A tryptophan flanked by two glycines lies at one end of this binding site, with several aspartates close by. From there the surface runs along a helix of mixed charged, polar and hydrophobic residues to a loop containing a proline. The target is a nucleotidyltransferase domain-containing protein from Actinomycetes, and the sequence used here may be just one domain of it.

Target sequence: MTFEAFLARALRDPQVLGVVLSGSQAREGAATAHSDHDVYLIVTDASAATPSRGAVLDVAVMTLDEFRDHALPGSGTEWNRYSFAYAKVLKDAGGIGELVAAKGALSPGEARVLAPQALGGFLNGVYRCLKNDRAGDALGARLDGAESLPYYLEYVFALHGRVRPYNKYLAWELRRHPLSLPMWAADELLPRLAAALSPEVARAVRGLLNELEPHARAAGHGDVFDGWGDDLAFMRGE

The starting design is a helical minibinder of 80 residues: NKEKYRELYEEAKALLAYYAAKLAAGELTEEEFEESKQISADLRKLFYKVPDDPELFEQVKELLIEYGKFQNLVRRKMFN

Structure prediction before any mutation:
Amino acid sequence: MTFEAFLARALRDPQVLGVVLSGSQAREGAATAHSDHDVYLIVTDASAATPSRGAVLDVAVMTLDEFRDHALPGSGTEWNRYSFAYAKVLKDAGGIGELVAAKGALSPGEARVLAPQALGGFLNGVYRCLKNDRAGDALGARLDGAESLPYYLEYVFALHGRVRPYNKYLAWELRRHPLSLPMWAADELLPRLAAALSPEVARAVRGLLNELEPHARAAGHGDVFDGWGDDLAFMRGE
Amino acid sequence: NKEKYRELYEEAKALLAYYAAKLAAGELTEEEFEESKQISADLRKLFYKVPDDPELFEQVKELLIEYGKFQNLVRRKMFN
């Protein structure tokens, strides 16, 4: 069944409350000739619709009650949150658009909660990376440095009220929806992330910290750095 | 539900004070740290359920920030 035929059927079905398109087909310029359609079908309790995976069409099915909680913090399905960033609502029988919007971005209050936590995770990973490097433990340094990078990205996107992209969409999002500073442009940030996944990890994560710190302090997160006390000079390379 | 949500908030607030005192005394256990993370997860759920009670919403937001600060401090002190 083609996506167009599927959508036409879903639009006419009174048990379908919502149709949400995600994945590369929802992200302008991200789709390739090999991309399928990733679809969320939100239904009534009476619906007989079942999930399916095909060569060109993947359909997830949820009741409205399941969808209200899905992908939000505390749900157990948090890993799926970025699916709703840039998602297209193709049918809305009441409230689907608002639920998608709440999942696909961070409110200012939510960003205030999450950003300092992510920054703390990044700094802890940098500290462990640099200690292992000093001790001559190259593998330990690479593992801790690599583990710091998801926190760095979460922090930077939270500063912009955004959900951290899945790795496969990071380059697309940085190019299509730029962040606020040149240091976070795709052509600047992606090579620095690659360096942090190389033998130069200690230099690379220290560089990320040193470039980030003045902007994080300007955003009101200086206390997260200052909590490191005397260790902060070591982390900066002073 | 409003009374229930208020009770969850007050309990979480009291537990954070308890955990912070134990950390300051050098007595916080790894089990207690894991418990604090579960309480934080439950508070995050609450954060999304109280937007129609502005006072409680603000209190839960501020308590979540304090839990995050506590957890960052524990990671630095106990696991480094």
């Amino acid at each position: 069944m083609t996506f167009e035929a599927f959508l036409a059927r879903a639009l006419r079905d009174p048990q379908v409350l919502g149709v949400v398109l995600s994945g590369s087909q929802a992200r302008e310029g991200a789709a390739t000739a090999h991309s399928d359609h990733d679809v969320y079908l939100i239904v009534t309790d009476a619906s007989a619709a079942t999930p399916s995976r095909g060569a060109v069409l993947d359909v997830a099915v949820m009741t409205l009650d399941e969808f209200r909680d899905h992908a939000l913090p505390g749900s157990g399905t948090e890993w799926n949150r970025y699916s709703f960033a840039y998602a297209k609502v193709l049918k809305d029988a009441g409230g689907i658009g608002e639920l998608v919007a709440a999942k696909g971005a961070l409110s200012p209050g939510e960003a205030r909660v999450l950003a300092p936590q992510a920054l703390g995770g990044f700094l802890n990973g940098v500290y462990r990376c640099l200690k292992n490097d000093r001790a001559g433990d190259a593998l330990g340094a690479r593992l801790d440095g690599a583990e710091s990078l998801p926190y760095y990205l979460e922090y930077v996107f939270a500063l912009h009220g955004r959900v951290r992209p899945y790795n496969k969409y990071l380059a697309w999002e940085l190019r299509r929806h730029p962040l606020s500073l040149p240091m976070w442009a795709a052509d600047e940030l992606l090579p620095r992330l690659a360096a942090a996944l190389s033998p130069e990890v200690a230099r690379a994560v220290r560089g990320l910290l040193n470039e980030l710190e003045p902007h994080a302090r300007a955003a009101g997160h200086g206390d997260v750095f200052d909590g490191w006390g005397d260790d902060l000079a070591f982390m900066r390379g002073e | 539900n409003k009374e229930k949500y208020r009770e969850l908030y007050e309990e979480a607030k009291a537990l954070l004070a308890y955990y912070a005192a134990k950390l300051a005394a050098g007595e916080l256990t790894e089990e207690e740290f894991e418990e604090s993370k579960q309480i934080s997860a439950d508070l995050r759920k609450l954060f999304y359920k109280v937007p129609d009670d502005p006072e409680l919403f603000e209190q839960v937001k501020e308590l979540l920030i304090e839990y995050g600060k506590f957890q960052n401090l524990v990671r630095r002190k106990m696991f480094n």

The binder meets the target with its second and third helices and its C-terminal residue. Each variant below is compared with the reference, meaning the best design up to that point. The structures and effects on binding all come from a prediction model, so they are plausible estimates and not measurements.

The first variant, R75I, ranks worse than the starting design. The binder's R75 sits late in helix 3 and only grazes target N124. With isoleucine there, the binder has no reliably predicted placement on the target. A branched hydrophobic side chain may be a poor neighbor for this polar patch, though so faint an original contact is thin evidence.

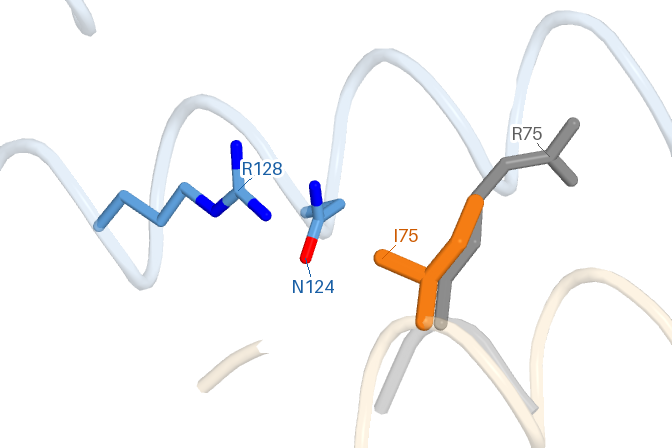
R75I, with the old side chain in gray, the new one in orange, and target residues N124 and R128 in blue. In every panel, a dashed line is a polar contact in that particular model; some don't hold up in repeat predictions, and the text doesn't count them.

With N72H, predicted binding is greatly reduced. The binder's N72, also on helix 3, makes a hydrogen bond to the backbone of target P116, while the histidine variant yields no trustworthy model of the complex. A backbone partner has little freedom to adjust, so the larger ring may be unable to fit where the small amide does.

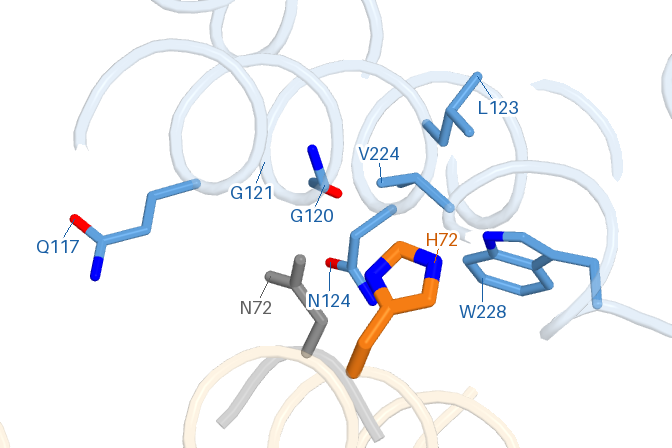
N72H among target residues including Q117, G120, N124, V224 and W228.

R76N is predicted to destabilize the complex severely. In the reference, the binder's R76 extends from helix 3 to lie against target G227 and W228, donating a hydrogen bond to the G227 backbone. Asparagine is probably too short to do the same, but the variant's docking is too uncertain to show what it does instead.

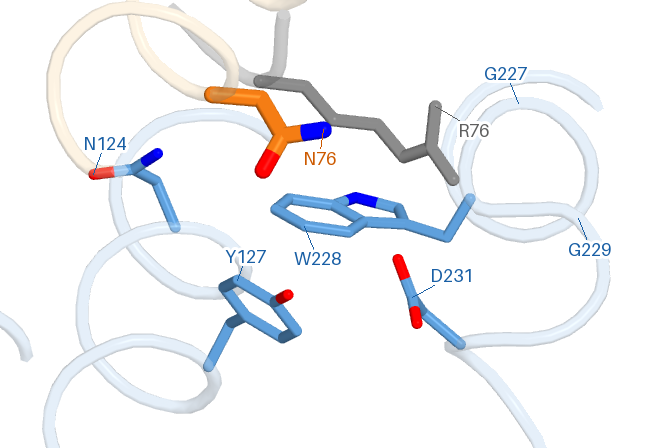
R76N beside target residues Y127, G227, W228 and D231.

The variant E62Q ranks far worse, and the starting design remains the reference. The binder's E62, on helix 3, has no consistent contact with the target in that design, and the glutamine version cannot be placed with confidence. The edit removes a negative charge while keeping nearly the same shape, but the contacts do not explain so large an effect.

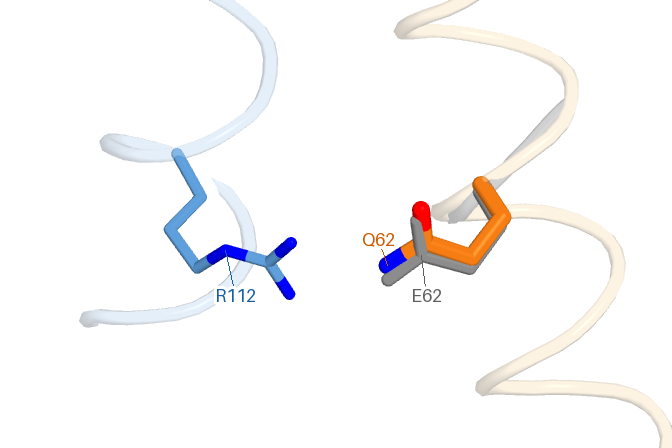
E62Q near target R112, with the variant laid onto the earlier design's pose.

R75N improves predicted binding and becomes the new reference. Like the arginine before it, the binder's N75 only brushes target N124, and it now brushes target R128 as well. Nearby, the binder's terminal N80 gains a hydrogen bond to R128. One reading is that removing a long, positive side chain makes it easier for this end of the binder to approach the target's arginine. Isoleucine also removes the charge yet ranks worse, so being polar seems to matter too.

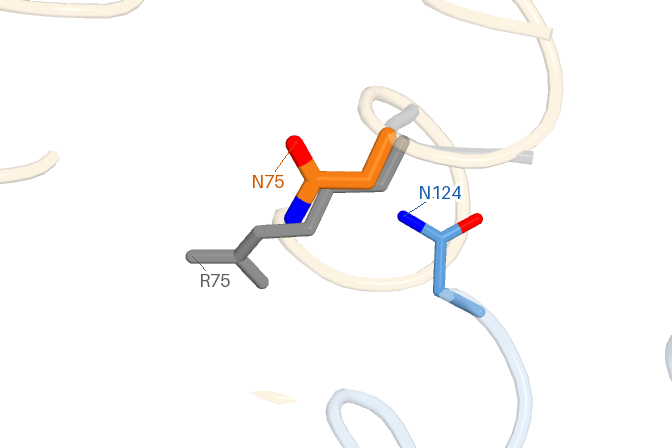
R75N next to target N124.

Adding R44T is predicted to stabilize the complex, so the reference now carries R44T/R75N. On helix 2, the binder's R44 rests against target P73 and, in the preceding reference, forms a hydrogen bond with target Q117. Threonine keeps the proline contact and gives up the hydrogen bond. The contacts alone do not account for the gain, although the cost of holding a flexible, charged arginine in place may outweigh what that bond returns.

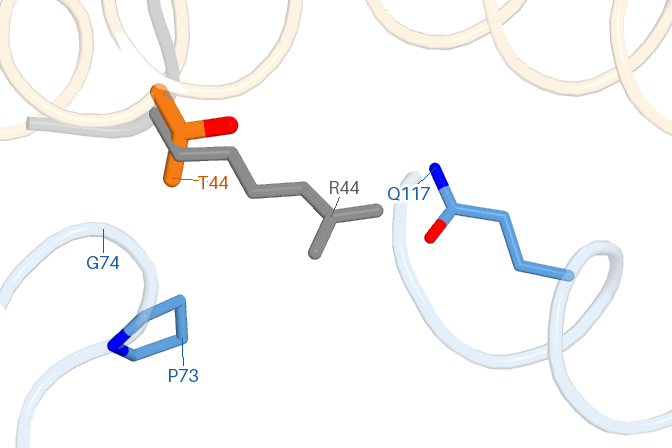
R44T with target residues P73, G74 and Q117.

N75I ranks far worse than this reference. The binder's N75 has only a glancing contact with target N124, yet replacing it leaves the model without a dependable arrangement of the two proteins. Isoleucine has now lost to both arginine and asparagine at this position, which suggests that the trouble lies with its hydrophobic, branched side chain more than with any lost contact.

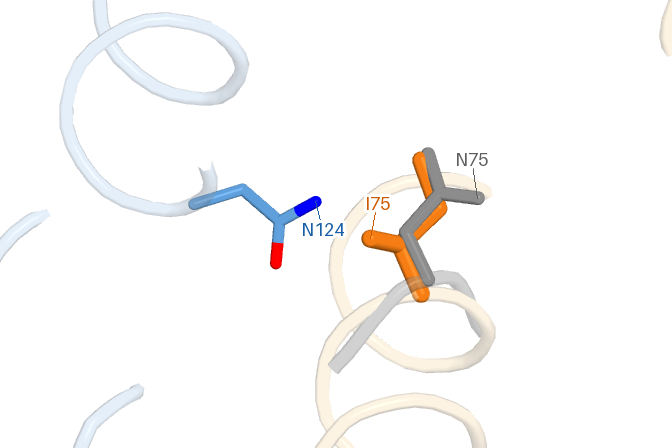
N75I near target N124, with the variant laid onto the earlier design's pose.

Predicted binding falls sharply with Y48Q. The binder's Y48, on helix 2, nestles against target L72, P73 and E110 and also forms a hydrogen bond with E110. Tyrosine suits such a mixed patch because it offers both a broad ring and a polar tip. Glutamine can form hydrogen bonds but lacks the ring, which may be why no convincing complex emerges for it.

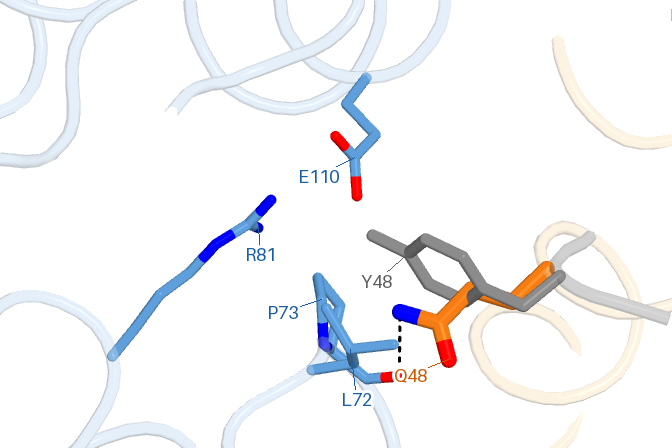
Y48Q among target residues L72, P73, R81 and E110.

K61I ranks better and is carried forward, making the reference R44T/K61I/R75N. The binder's K61, on helix 3, touches target G109 but holds its positive charge close to that of target R112. Isoleucine instead packs against R112, whose side chain has a hydrocarbon stretch below the charged tip. Relief of charge repulsion is a likely reason for the improvement.

The rest of the interface shifts with this edit. The binder's E58 takes over a salt bridge to target R112 that its E62 makes in the preceding reference, and the binder's R76 gains a hydrogen bond to the backbone of target W228 and a salt bridge with target D231. Meanwhile, binder residues K45 and I65 lose their packing against target G74 and V113, respectively.

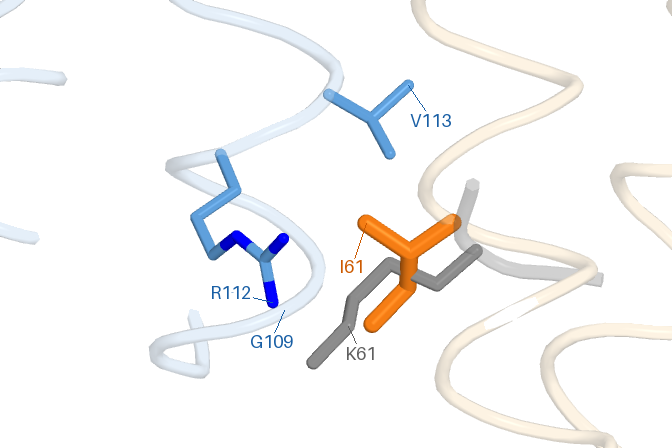
K61I facing target residues G109, R112 and V113.

K45Y leaves predicted binding essentially unchanged and is not kept. In the reference, the binder's K45 on helix 2 only skims target G74, and tyrosine finds no lasting contact at all. An aromatic ring appears to offer little where it has no surface to lie against.

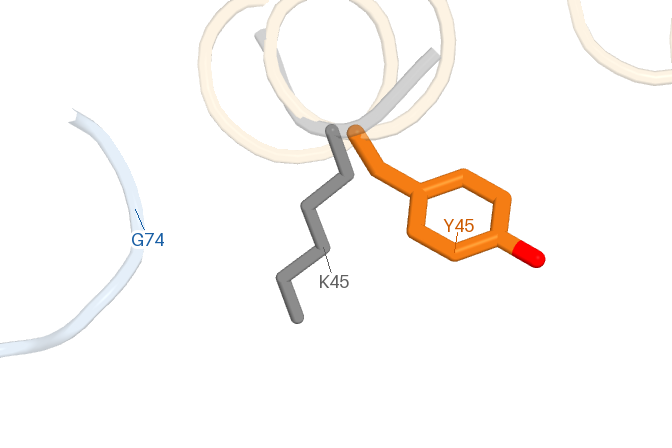
K45Y beside target G74.

The variant R76K ranks about level with the reference, so arginine stays. Lysine at this binder position preserves the hydrogen bonds to the backbones of target G227 and W228, along with the packing against the tryptophan, but lacks the salt bridge to target D231. That bridge seems dispensable as long as the other interactions hold.

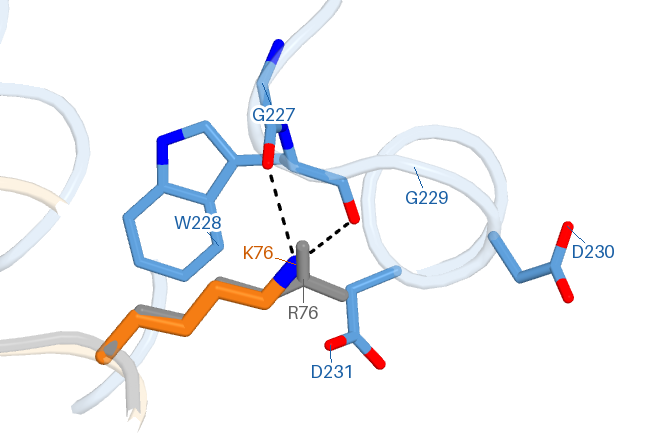
R76K alongside the target segment from G227 to D231.

R76D is predicted to destabilize the complex. Aspartate loses the arginine's backbone hydrogen bonds and its contact with target W228, and it puts a negative charge near target D231 where there had been a salt bridge. The binder's F79 backbone and N80 also lose their hydrogen bonds to target R128. Repulsion probably contributes, but neutral asparagine fared badly in the starting design, so short reach is the likelier common cause.

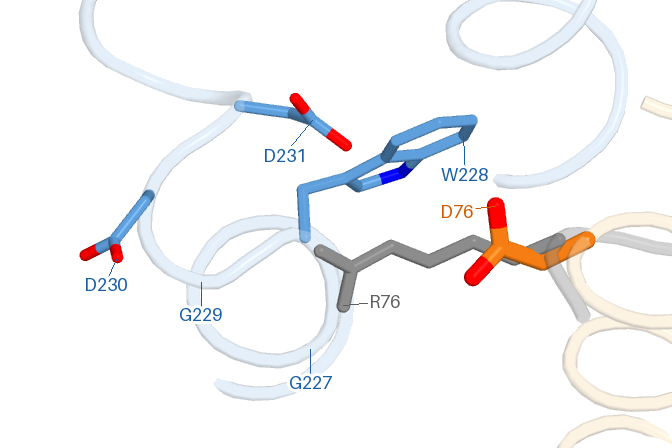
R76D with target residues G227, W228, D230 and D231.

With T44F, the predicted stability of the complex is about the same, and the reference keeps threonine. Phenylalanine extends this binder position's contacts from target P73 to V113 and L114. Elsewhere, the binder's I65 moves from target R112 to V113, and its R76 loses both the hydrogen bond to the target's W228 backbone and the salt bridge with D231. These gains and losses may cancel. Since a large ring is tolerated, bulk alone is unlikely to be the drawback of the original arginine.

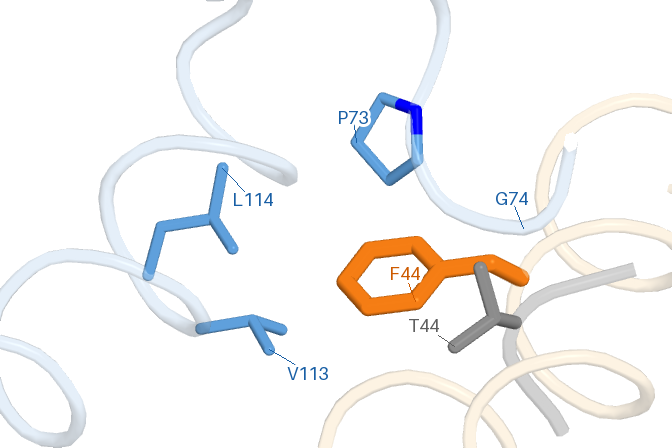
T44F among target residues P73, G74, V113 and L114.

K69H makes no appreciable difference to the ranking and is not adopted. The binder's K69, on helix 3, forms a salt bridge with target D223, and histidine replaces it with a hydrogen bond to the same residue. Either kind of polar partner appears to satisfy this aspartate.

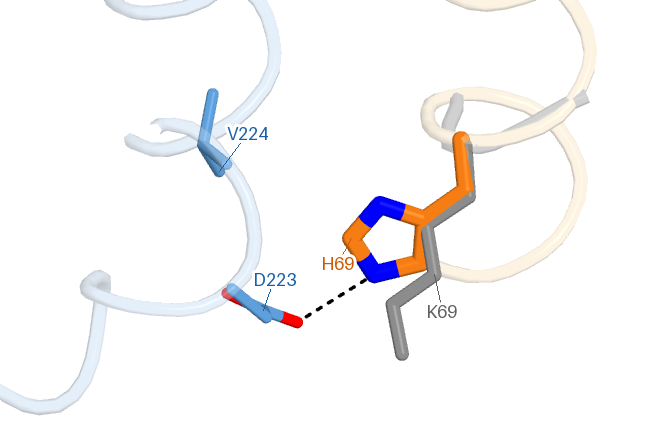
K69H next to target residues D223 and V224.

For R76H, predicted binding is about unchanged, and the reference stands. Histidine at this binder position gives up the backbone hydrogen bonds but still lies against target W228, and it forms a hydrogen bond with target D231. Arginine, lysine and histidine thus rank alike with different polar contacts. All three pack against the tryptophan, which suggests that this shared contact matters more than any single hydrogen bond.

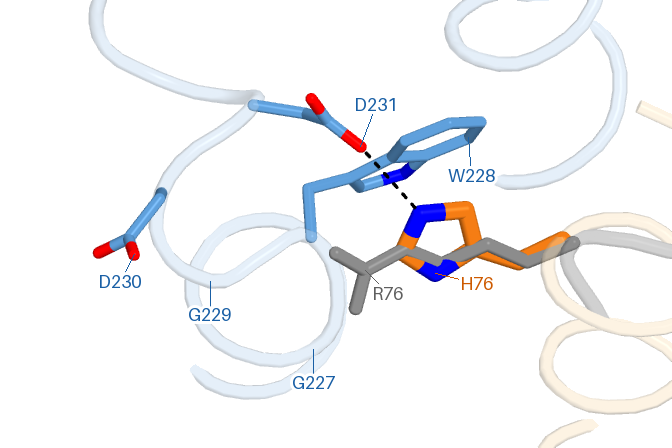
R76H beside target residues G227, W228 and D231.

The best design overall is R44T/K61I/R75N, which ranks far better than the start and has a confidently predicted interface.

Its sequence is: NKEKYRELYEEAKALLAYYAAKLAAGELTEEEFEESKQISADLTKLFYKVPDDPELFEQVIELLIEYGKFQNLVNRKMFN

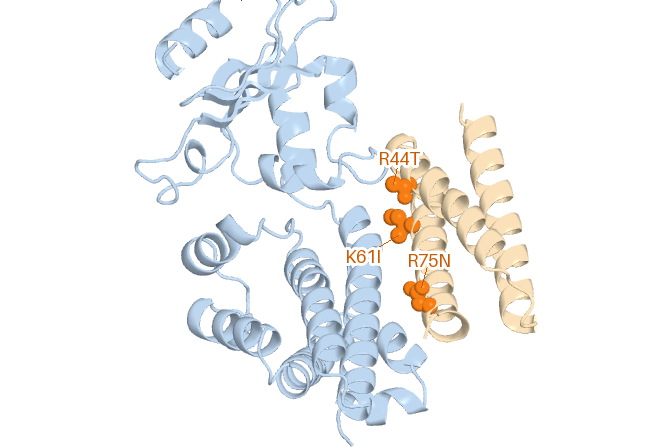
The whole final complex, with the target in pale blue, the binder in pale orange, and the side chains changed by R44T/K61I/R75N as orange spheres.

The predictions favor a binder that holds both ends of this site. At the target's L72, P73 and E110, they favor tyrosine at binder position 48, supported by the binder's F47 against target G109 and E110 and by an uncharged residue at 44, either threonine or phenylalanine. At the other end, binder position 76 needs a side chain that can reach target W228 and donate a hydrogen bond, as arginine, lysine and histidine all do. The binder's F79 and N80 add modelled contacts with the target's N124, Y127, R128 and K131, though no variant tests them.

Between those ends, the predictions favor a hydrophobic residue at binder position 61 against target R112, with an acidic binder residue nearby, and lysine or histidine at 69 for target D223. Asparagine is the preferred residue among those tried at binder positions 72 and 75, and glutamate is worth keeping at 62, even though the contacts explain these preferences only in part. The choices to avoid in the binder are a positive charge at 61, arginine at 44, isoleucine at 75, histidine at 72, glutamine at 48 or 62, and a short amide or acid at 76.